# Mutating a minibinder against a Rap1a immunity domain protein

The starting design is a 92-residue minibinder that lays its beta strands against a mostly helical patch of its target, a Rap1a immunity protein domain-containing protein from Oceanospirillaceae. All structures and binding effects here are inferred by computation, not measured.

Target sequence: MKFIYGLLVATLVMSPLLASESEIETKYHAFGMGVTKCVEVNENIEKEEFQFVLKVWLTGYMTAVNSILNKHSIGLSGPDIGRSIEAIRSYCTVPSNEQGSISEAAETYWRGRINEMTTTVAQ

Starting design: MTEEEIESLKRKAKALVIDYIKSQGIDVTEDDEWDITVKAKADKNGEYYDIYIDVYAEKAGYYSPYLLRYIPNDGPTLKLFLFDGSIITVRL

Structure prediction before any mutation:
């Protein structure tokens, strides 16, 4: 049974396996600098002011990632700040990523980094 | 500013940040990895200099970026901007 979210009346009520809200959304929302698009990253990444705000955002982001990684005795550290910035720069230069965001770029970096750390530790 | 003056400013900014971090109970020293960039700027009140510091204190498991401002026409003064919105000001 599907709940009505304020749409109603002549509603279609998507018997189509489908919700009254039929869109598939991402699993999380990004905040602050994380919503900045690659177009703006490409224009601003070389500016010291932009990088400072990005570093501040990254420290909070990496702290949150580390709180999840803690149970695996692994974590991101200081060198990962610079590597994240370079990963974001590289991510945003790819034409198909032009509409991507800083949070998407950062996620791509830390997922790859975690793979490295868990593979190296297992070996 | 001359190269010598810039390097002197970097040393003073670094010392202020070290004092602050130590006041927070974190064991950082001059021998940790410091990256310091000085950027000249101007506004209606004259010239000033923004100082961007990254400190990587691996032994303490600590990293943070810092922003300072040097205002030669006001004292001169050096300001350290803290993340809680407060400012530590030192006259030079």
């Amino acid at each position: 049974m599907k709940f009505i979210y304020g749409l109603l009346v002549a509603t279609l009520v998507m018997s189509p396996l489908l919700a009254s809200e039929s869109e598939i959304e991402t699993k999380y929302h990004a905040f602050g600098m994380g919503v900045t698009k690659c177009v703006e990253v490409n224009e601003n990444i070389e500016k010291e002011e932009f990088q400072f705000v990005l570093k501040v955002w990254l420290t909070g982001y990496m702290t949150a990632v580390n709180s999840i990684l803690n149970k695996h005795s692994i974590g991101l550290s200081g060198p990962d700040i610079g590597r994240s910035i370079e990963a974001i720069r590289s991510y945003c230069t790819v034409p198909s990523n032009e509409q991507g965001s800083i949070s998407e770029a950062a996620e791509t970096y830390w997922r790859g980094r975690i793979n490295e750390m868990t593979t190296t530790v297992a070996q | 500013m001359t190269e010598e003056e810039i390097e002197s400013l970097k040393r003073k900014a670094k010392a202020l940040v070290i004092d602050y971090i130590k006041s927070q109970g974190i064991d950082v020293t001059e021998d940790d990895e410091w990256d310091i960039t000085v950027k000249a700027k101007a506004d209606k009140n004259g010239e000033y200099y923004d100082i961007y510091i990254d400190v990587y204190a691996e032994k303490a498991g600590y990293y943070s970026p810092y922003l300072l401002r040097y205002i030669p026409n006001d004292g001169p003064t050096l300001k350290l901007f803290l993340f809680d919105g407060s400012i530590i000001t030192v006259r030079l």

On the binder's first strand, Lys41 forms a salt bridge with target Glu49. On the second, Tyr52 lies against target Glu48, Glu49 and Phe52, Asp54 pairs with target Lys55, and Tyr56 covers target Gly78. On the third, Tyr63 meets target Thr59 and Ile81, Pro65 nestles among target Phe52, Lys55 and Val56, and Leu67 leans on that same phenylalanine.

Each candidate is built from the best design so far and compared with it. Mutations always refer to the binder.

## 1. I21V and E47P

Binder Ile21 sits in the first helix and Glu47 in the second strand, neither in lasting contact with the target. Computed binding is about unchanged. The replacements also stay clear of the target, which probably explains the indifference, and neither is kept.

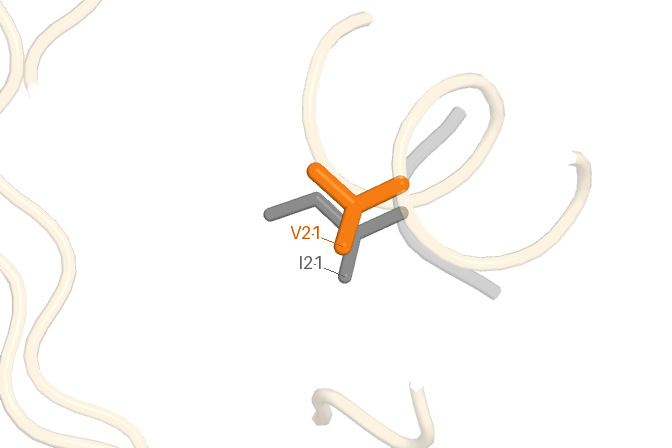
I21V, with no target residue near enough to draw; close-ups show the old side chain in gray, the new one in orange and target residues in blue. Here and below, any dashes link polar atoms that lie close in one sampled model; a bond that most other predictions lack is treated as absent in the text.

## 2. T37I and P65Y

Binder Thr37, on the first strand, grazes target Glu48, while Pro65 rests against target Phe52, Lys55 and Val56. The candidate underperforms badly in silico and is dropped. It cannot be placed reliably on the target. Tyrosine may be a poor fit for proline's niche, though T37I could contribute.

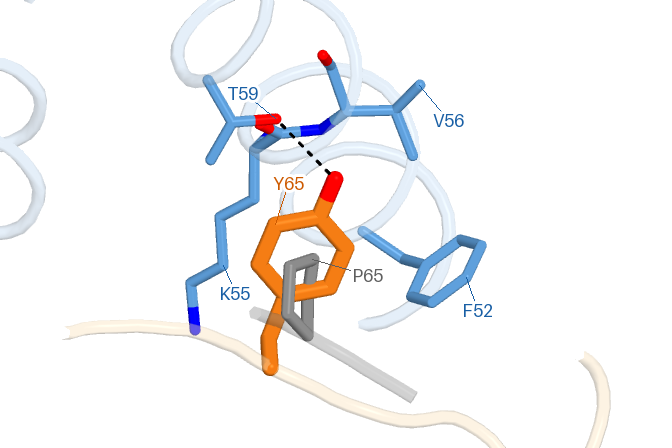
P65Y beside target Phe52, Lys55, Val56 and Thr59.

## 3. P65F and L67W

Binder Pro65 and Leu67, which share target Phe52, both become aromatic. Computed binding goes down sharply, and no trustworthy arrangement of the complex emerges. Aromatic rings can stack well with phenylalanine, but only in a suitable geometry, which this strand may not offer.

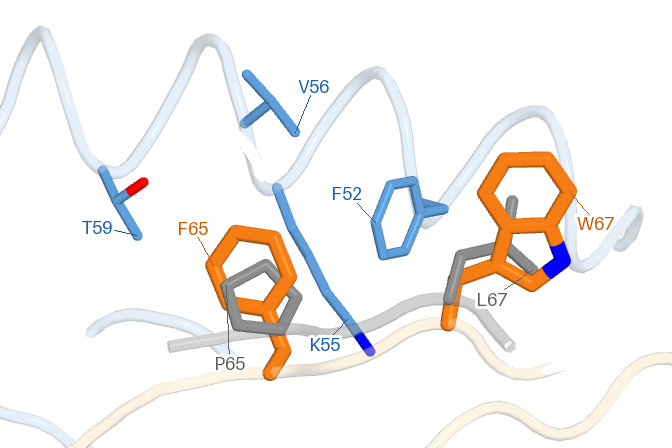
P65F and L67W with target Phe52, Lys55, Val56 and Thr59.

## 4. D54I and F83V

Binder Asp54 makes the salt bridge to target Lys55, and Phe83, in a loop, brushes target Phe52 and Val56. With both replaced, computed binding falls a long way. The binder's placement becomes uncertain. Isoleucine cannot complement the lysine's positive charge, a plausible cause, although its effect is not separated from that of F83V.

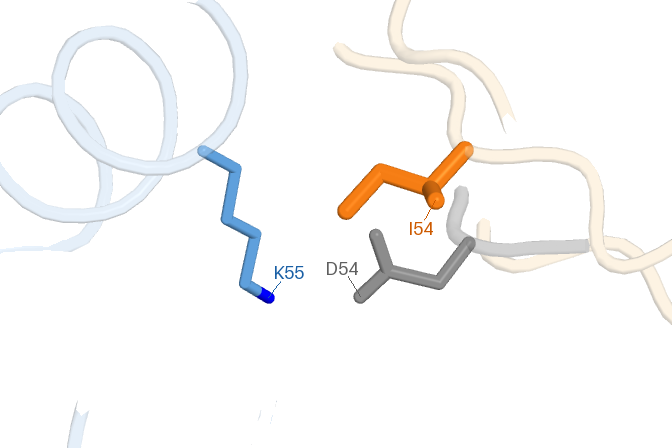
D54I next to target Lys55.

## 5. D54T and P65Y

These mutations replace binder Asp54 and Pro65, both of which lie against target Lys55. In silico, the pair underperforms by a wide margin, leaving no dependable model of the interface. Threonine is polar but uncharged, so it cannot preserve the salt bridge, and the loss of proline may add to the cost.

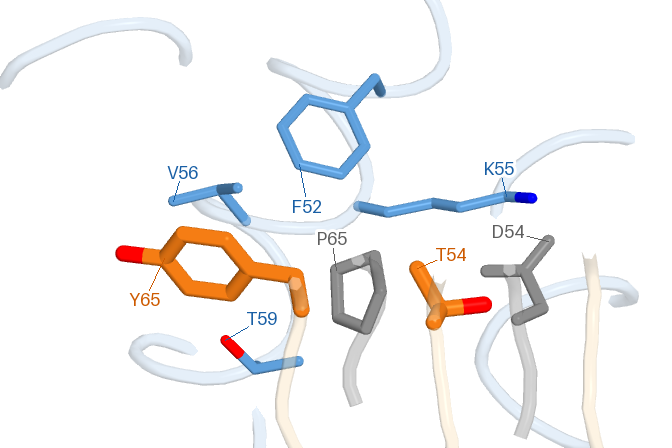
P65Y and D54T near target Phe52, Lys55, Val56 and Thr59.

## 6. P65V and Y66K

Valine takes binder Pro65's place among target Phe52, Lys55 and Val56, and lysine replaces binder Tyr66, which only skims that phenylalanine. Computed binding goes down steeply, with no clear docking position. Valine is close to proline in size, so ring shape or backbone restraint may matter, but Y66K clouds the comparison.

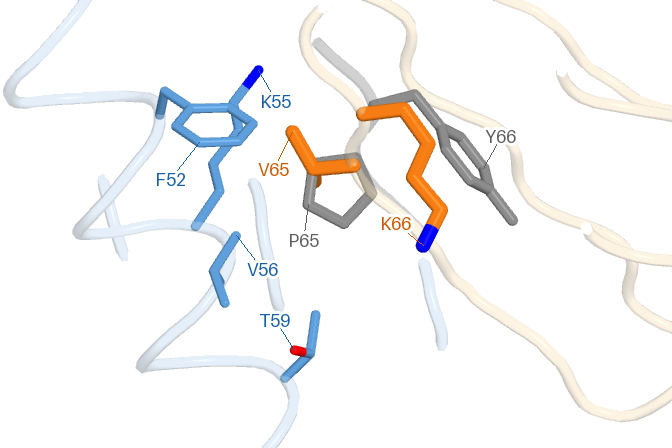
P65V and Y66K alongside target Phe52, Lys55, Val56 and Thr59.

## 7. Y52E and F83W

Binder Tyr52 spans target Glu48, Glu49 and Phe52, whereas Phe83 makes only glancing contact with target Phe52 and Val56. This candidate heavily underperforms the starting design in silico, and its contacts cannot be read with confidence. Y52E trades an aromatic surface for a negative charge beside target glutamates, so repulsion is a reasonable suspect. The bulkier tryptophan could also interfere.

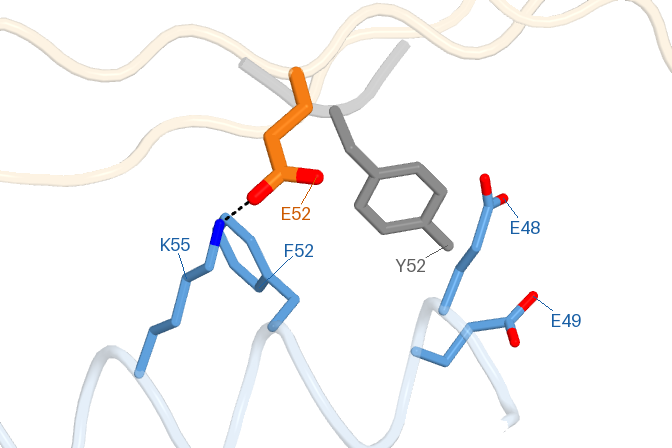
Y52E facing target Glu48, Glu49, Phe52 and Lys55.

## 8. I26L and G75P

Binder Ile26 and Gly75 are loop residues with no persistent target contact. Computed binding holds roughly level. Leucine and proline do not engage the target either, and any stiffening from proline brings no evident benefit. The starting design remains the best design so far.

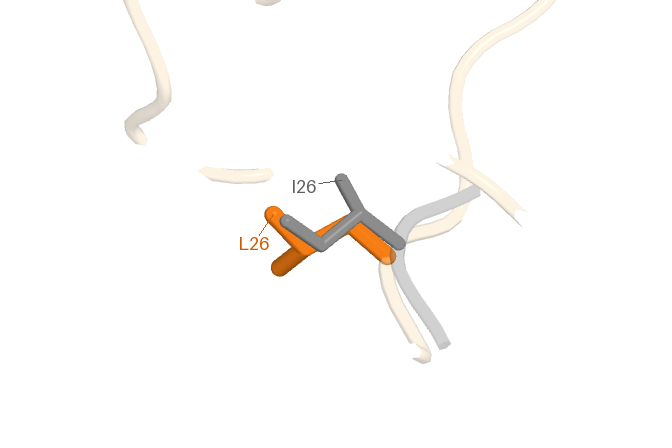
I26L, with no target residue close enough to appear.

## 9. P65L and F83M

Both mutations concern target Phe52 and Val56, which binder Pro65 meets closely and Phe83 only lightly. The result is a large drop in computed binding, without a credible bound arrangement. Both replacements are hydrophobic, suggesting that greasiness alone does not satisfy this patch.

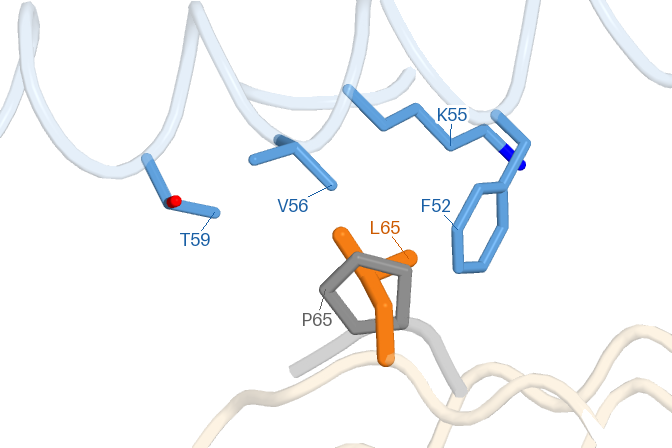
P65L among target Phe52, Lys55, Val56 and Thr59.

## 10. A60S and F83D

Two binder loop residues become more polar: Ala60, which has no regular target partner, and Phe83, at the fringe of target Phe52 and Val56. Computed binding goes up, and both mutations are carried forward.

Neither Ser60 nor Asp83 holds a contact with the target, but binder Tyr56 now reaches target Pro79. A small shift in seating may be responsible. The contacts do not reveal which mutation helps.

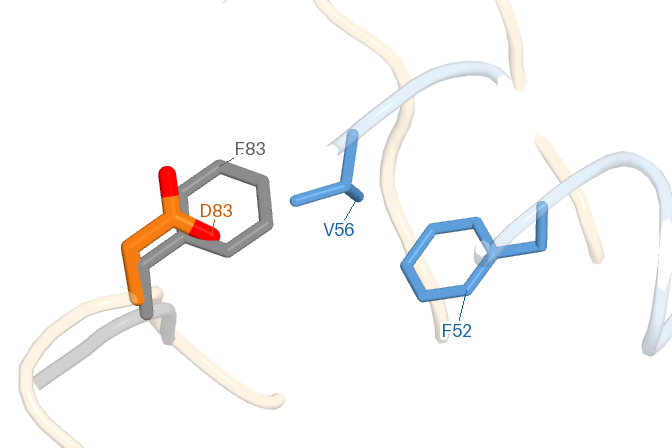
F83D with target Phe52 and Val56.

## 11. Y56K and P65E

Charged side chains replace binder Tyr56, which covers target Gly78 and Pro79, and Pro65, beside target Phe52, Lys55 and Val56. Against the best design so far, this candidate greatly underperforms in silico. No reliable complex is predicted. Glutamate could in principle pair with the target lysine, but both sites probably depend more on close nonpolar fit.

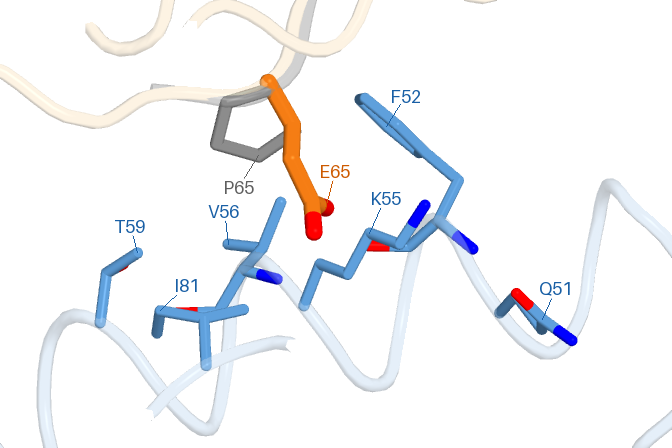
P65E, overlaid on the earlier design's pose, with target Gln51, Phe52, Lys55, Val56, Thr59 and Ile81.

## 12. T37K and L67K

In the best design so far, binder Thr37 rests on target Glu48 and Leu67 on target Phe52. With lysine at both positions, the candidate outperforms in silico and becomes the new baseline.

Lys37 forms a salt bridge with target Glu48. Lys67 forms one with target Glu49 while still lying against Phe52, as lysine's long hydrocarbon stem and charged tip allow. Target Glu49 also gains a hydrogen bond from binder Tyr52 and loses its bridge to binder Lys41. Better charge pairing likely explains the gain, though neither lysine is tested alone.

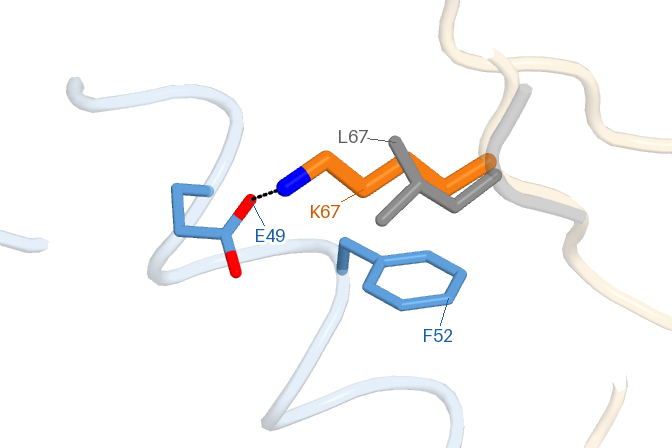
L67K beside target Glu49 and Phe52.

## 13. K39L and P65L

Leucine replaces both binder Lys39, a first-strand residue against target Glu48, and Pro65, against target Phe52, Lys55 and Val56. Computed binding goes far down, so neither is retained.

Each leucine keeps its predecessor's partners, but the surroundings change. Binder Tyr52 leaves target Glu48, and the salt bridge to target Glu49 passes from binder Lys67 back to Lys41. Touching the same residues may therefore conceal a poorer overall fit.

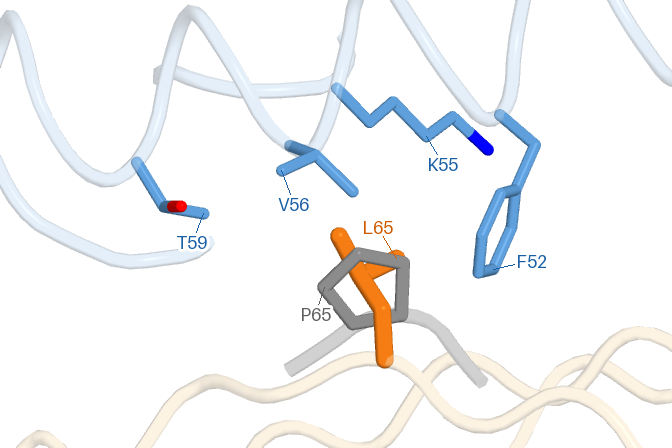
P65L against target Phe52, Lys55, Val56 and Thr59.

## 14. Y56F and Y66N

Binder Tyr56, over target Gly78 and Pro79, loses its hydroxyl, and Tyr66, in faint contact with target Phe52, becomes asparagine. The candidate underperforms in silico and is set aside.

Both new residues keep the old contacts, but binder Tyr63 loses a contact it had with target Gly78. The cause is unclear: the hydroxyl may matter, or asparagine, generally a poor strand former, may unsettle the third strand.

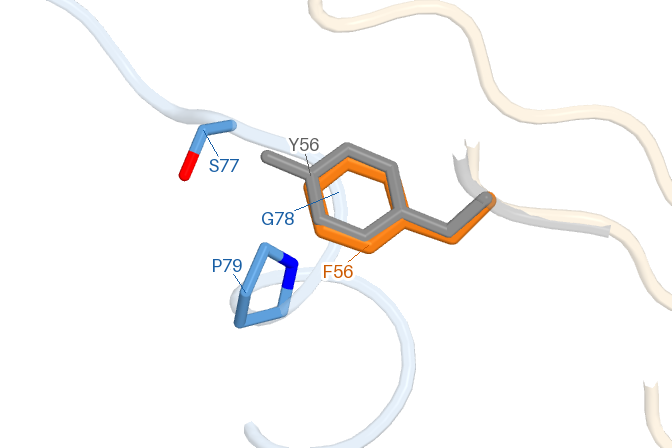
Y56F near target Ser77, Gly78 and Pro79.

## 15. P65V and K67Y

Binder Pro65 contacts target Phe52, Lys55 and Val56, while Lys67 touches the same phenylalanine and bridges to target Glu49. Replacing them sends computed binding sharply down.

Val65 no longer reaches target Val56. Tyr67 stays on target Phe52 but cannot form a salt bridge, and binder Tyr52 loses its hydrogen bond to target Glu49. The penalty plausibly combines looser packing with lost polar interactions.

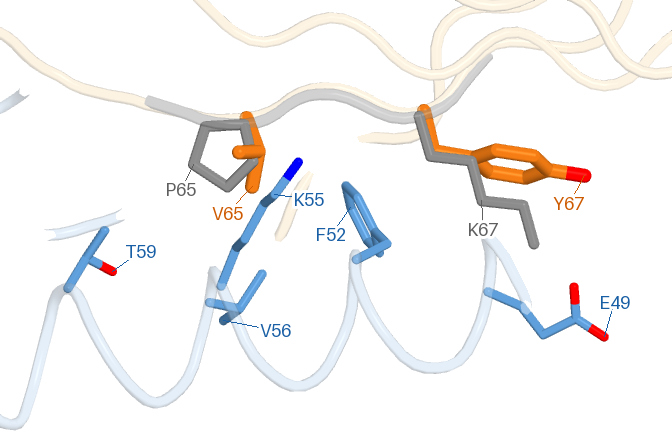
P65V and K67Y with target Glu49, Phe52, Lys55, Val56 and Thr59.

## 16. Y52K and Y63I

Binder Tyr52 lies across target Glu48, Glu49 and Phe52, hydrogen bonding to Glu49, and Tyr63 covers target Thr59, Gly78 and Ile81. Without these rings, the candidate underperforms severely in silico, and its position on the target is unresolved. Lysine's charge should suit the nearby glutamates, but it seemingly cannot offset the loss of one or both broad aromatic surfaces.

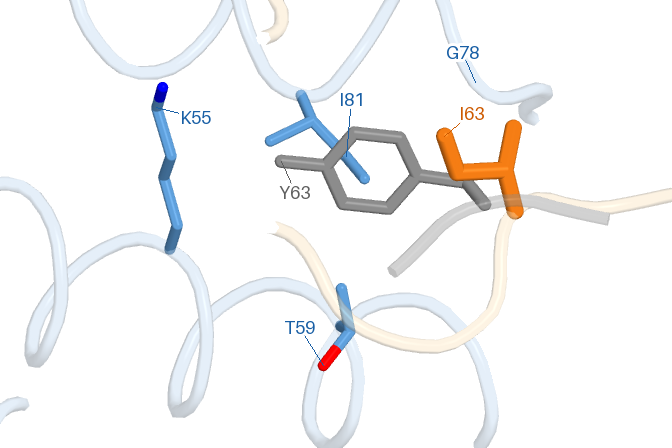
Y63I alongside target Lys55, Thr59, Gly78 and Ile81.

## 17. K39V and K41E

On the binder's first strand, Lys39 leans on target Glu48, while Lys41 no longer has a stable partner. Computed binding goes up, making this the best design so far.

Val39 keeps the contact with target Glu48 and Glu41 makes no lasting one, so the contacts do not explain the gain. Valine's preference for strands might steady the binder, or the charge changes might ease repulsion among its lysines.

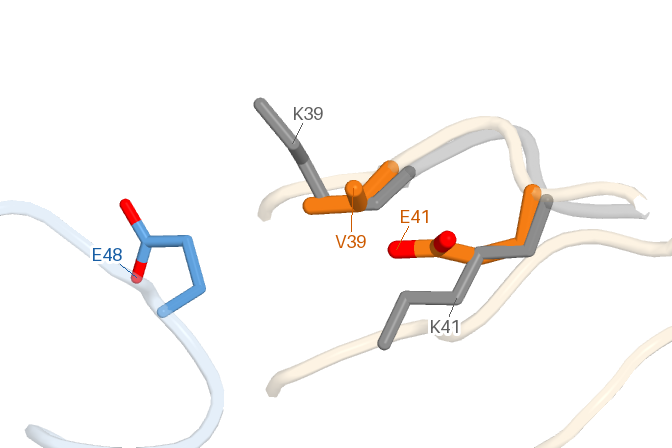
K39V and K41E with target Glu48.

## 18. D54T and Y56E

Along the second strand, binder Asp54 pairs with target Lys55 and Tyr56 sits over target Gly78 and Pro79. Computed binding drops steeply, and the mutations are discarded. There is no convincing bound model to inspect. Removing the lysine's charge partner, putting an acid against uncharged glycine and proline, or both could be responsible.

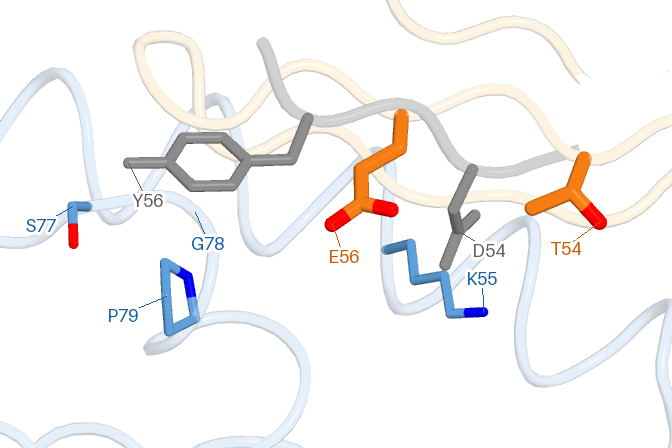
Y56E and D54T near target Lys55, Ser77, Gly78 and Pro79.

## 19. Y52N and P65G

Smaller residues replace binder Tyr52 and Pro65, which both contact target Phe52, with the tyrosine also hydrogen bonding to target Glu49. In silico, the candidate underperforms by a long way and finds no well-defined placement. Both mutations remove packing surface, and glycine frees a backbone that proline restrained, so shape and rigidity may both suffer.

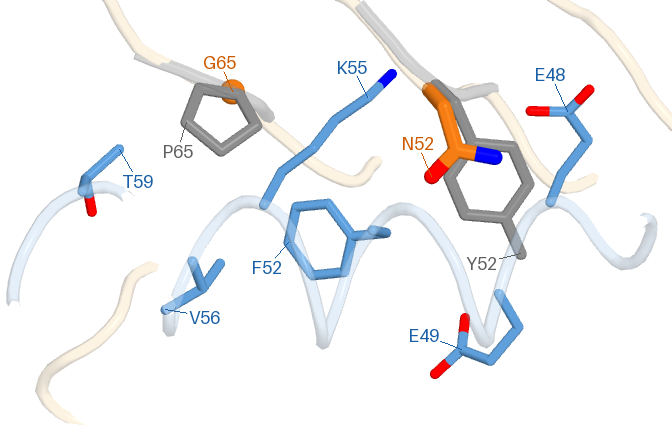
P65G and Y52N, overlaid on the earlier design's pose, with target Glu48, Glu49, Phe52, Lys55, Val56 and Thr59.

## The resulting design

Candidate 17 is the overall best, carrying T37K, K39V, K41E, A60S, L67K and F83D. It far outperforms the starting design in silico, and its interface is predicted with confidence.

Final sequence: MTEEEIESLKRKAKALVIDYIKSQGIDVTEDDEWDIKVVAEADKNGEYYDIYIDVYAEKSGYYSPYKLRYIPNDGPTLKLFLDDGSIITVRL

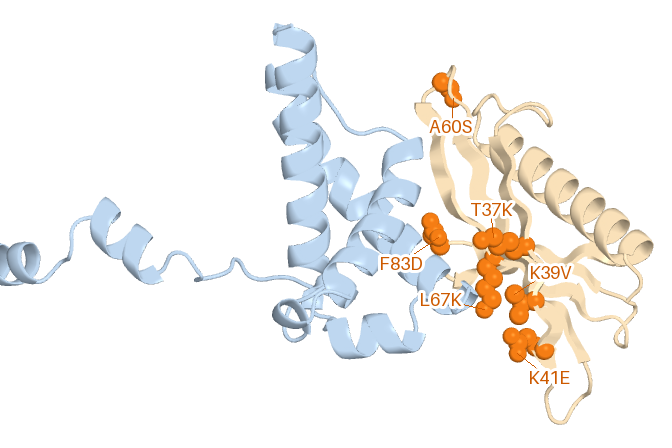
The whole final complex, with the target in pale blue, the binder in pale orange and side chains that differ from the start as orange spheres.

## What this target wants from a binder

The predictions favor a compact, rigid proline at binder position 65, against target Phe52, Lys55 and Val56. Every candidate that replaces it, whether with an aromatic, aliphatic, acidic or flexible residue, has far lower computed binding. Each also carries a second mutation, so the evidence lies in the repeated pattern.

Around that proline, the favored designs keep broad aromatic side chains: Tyr52 on target Glu48, Glu49 and Phe52, Tyr56 on target Gly78 and Pro79, and Tyr63 on target Thr59, Gly78 and Ile81. They also match charges, pairing binder Asp54 with target Lys55, Lys37 with target Glu48, and Lys67 with target Glu49. Placement seems to count for more than total positive charge, since valine and glutamate serve at binder positions 39 and 41. Binder Asp50 remains close to target Glu49, a possible repulsion that no candidate tests.

The predictions argue against replacing the central proline, trading the interface tyrosines for small or charged residues, or neutralizing binder Asp54. They favor preserving that close-fitting center, with long, positive side chains placed where they can reach the target's glutamates.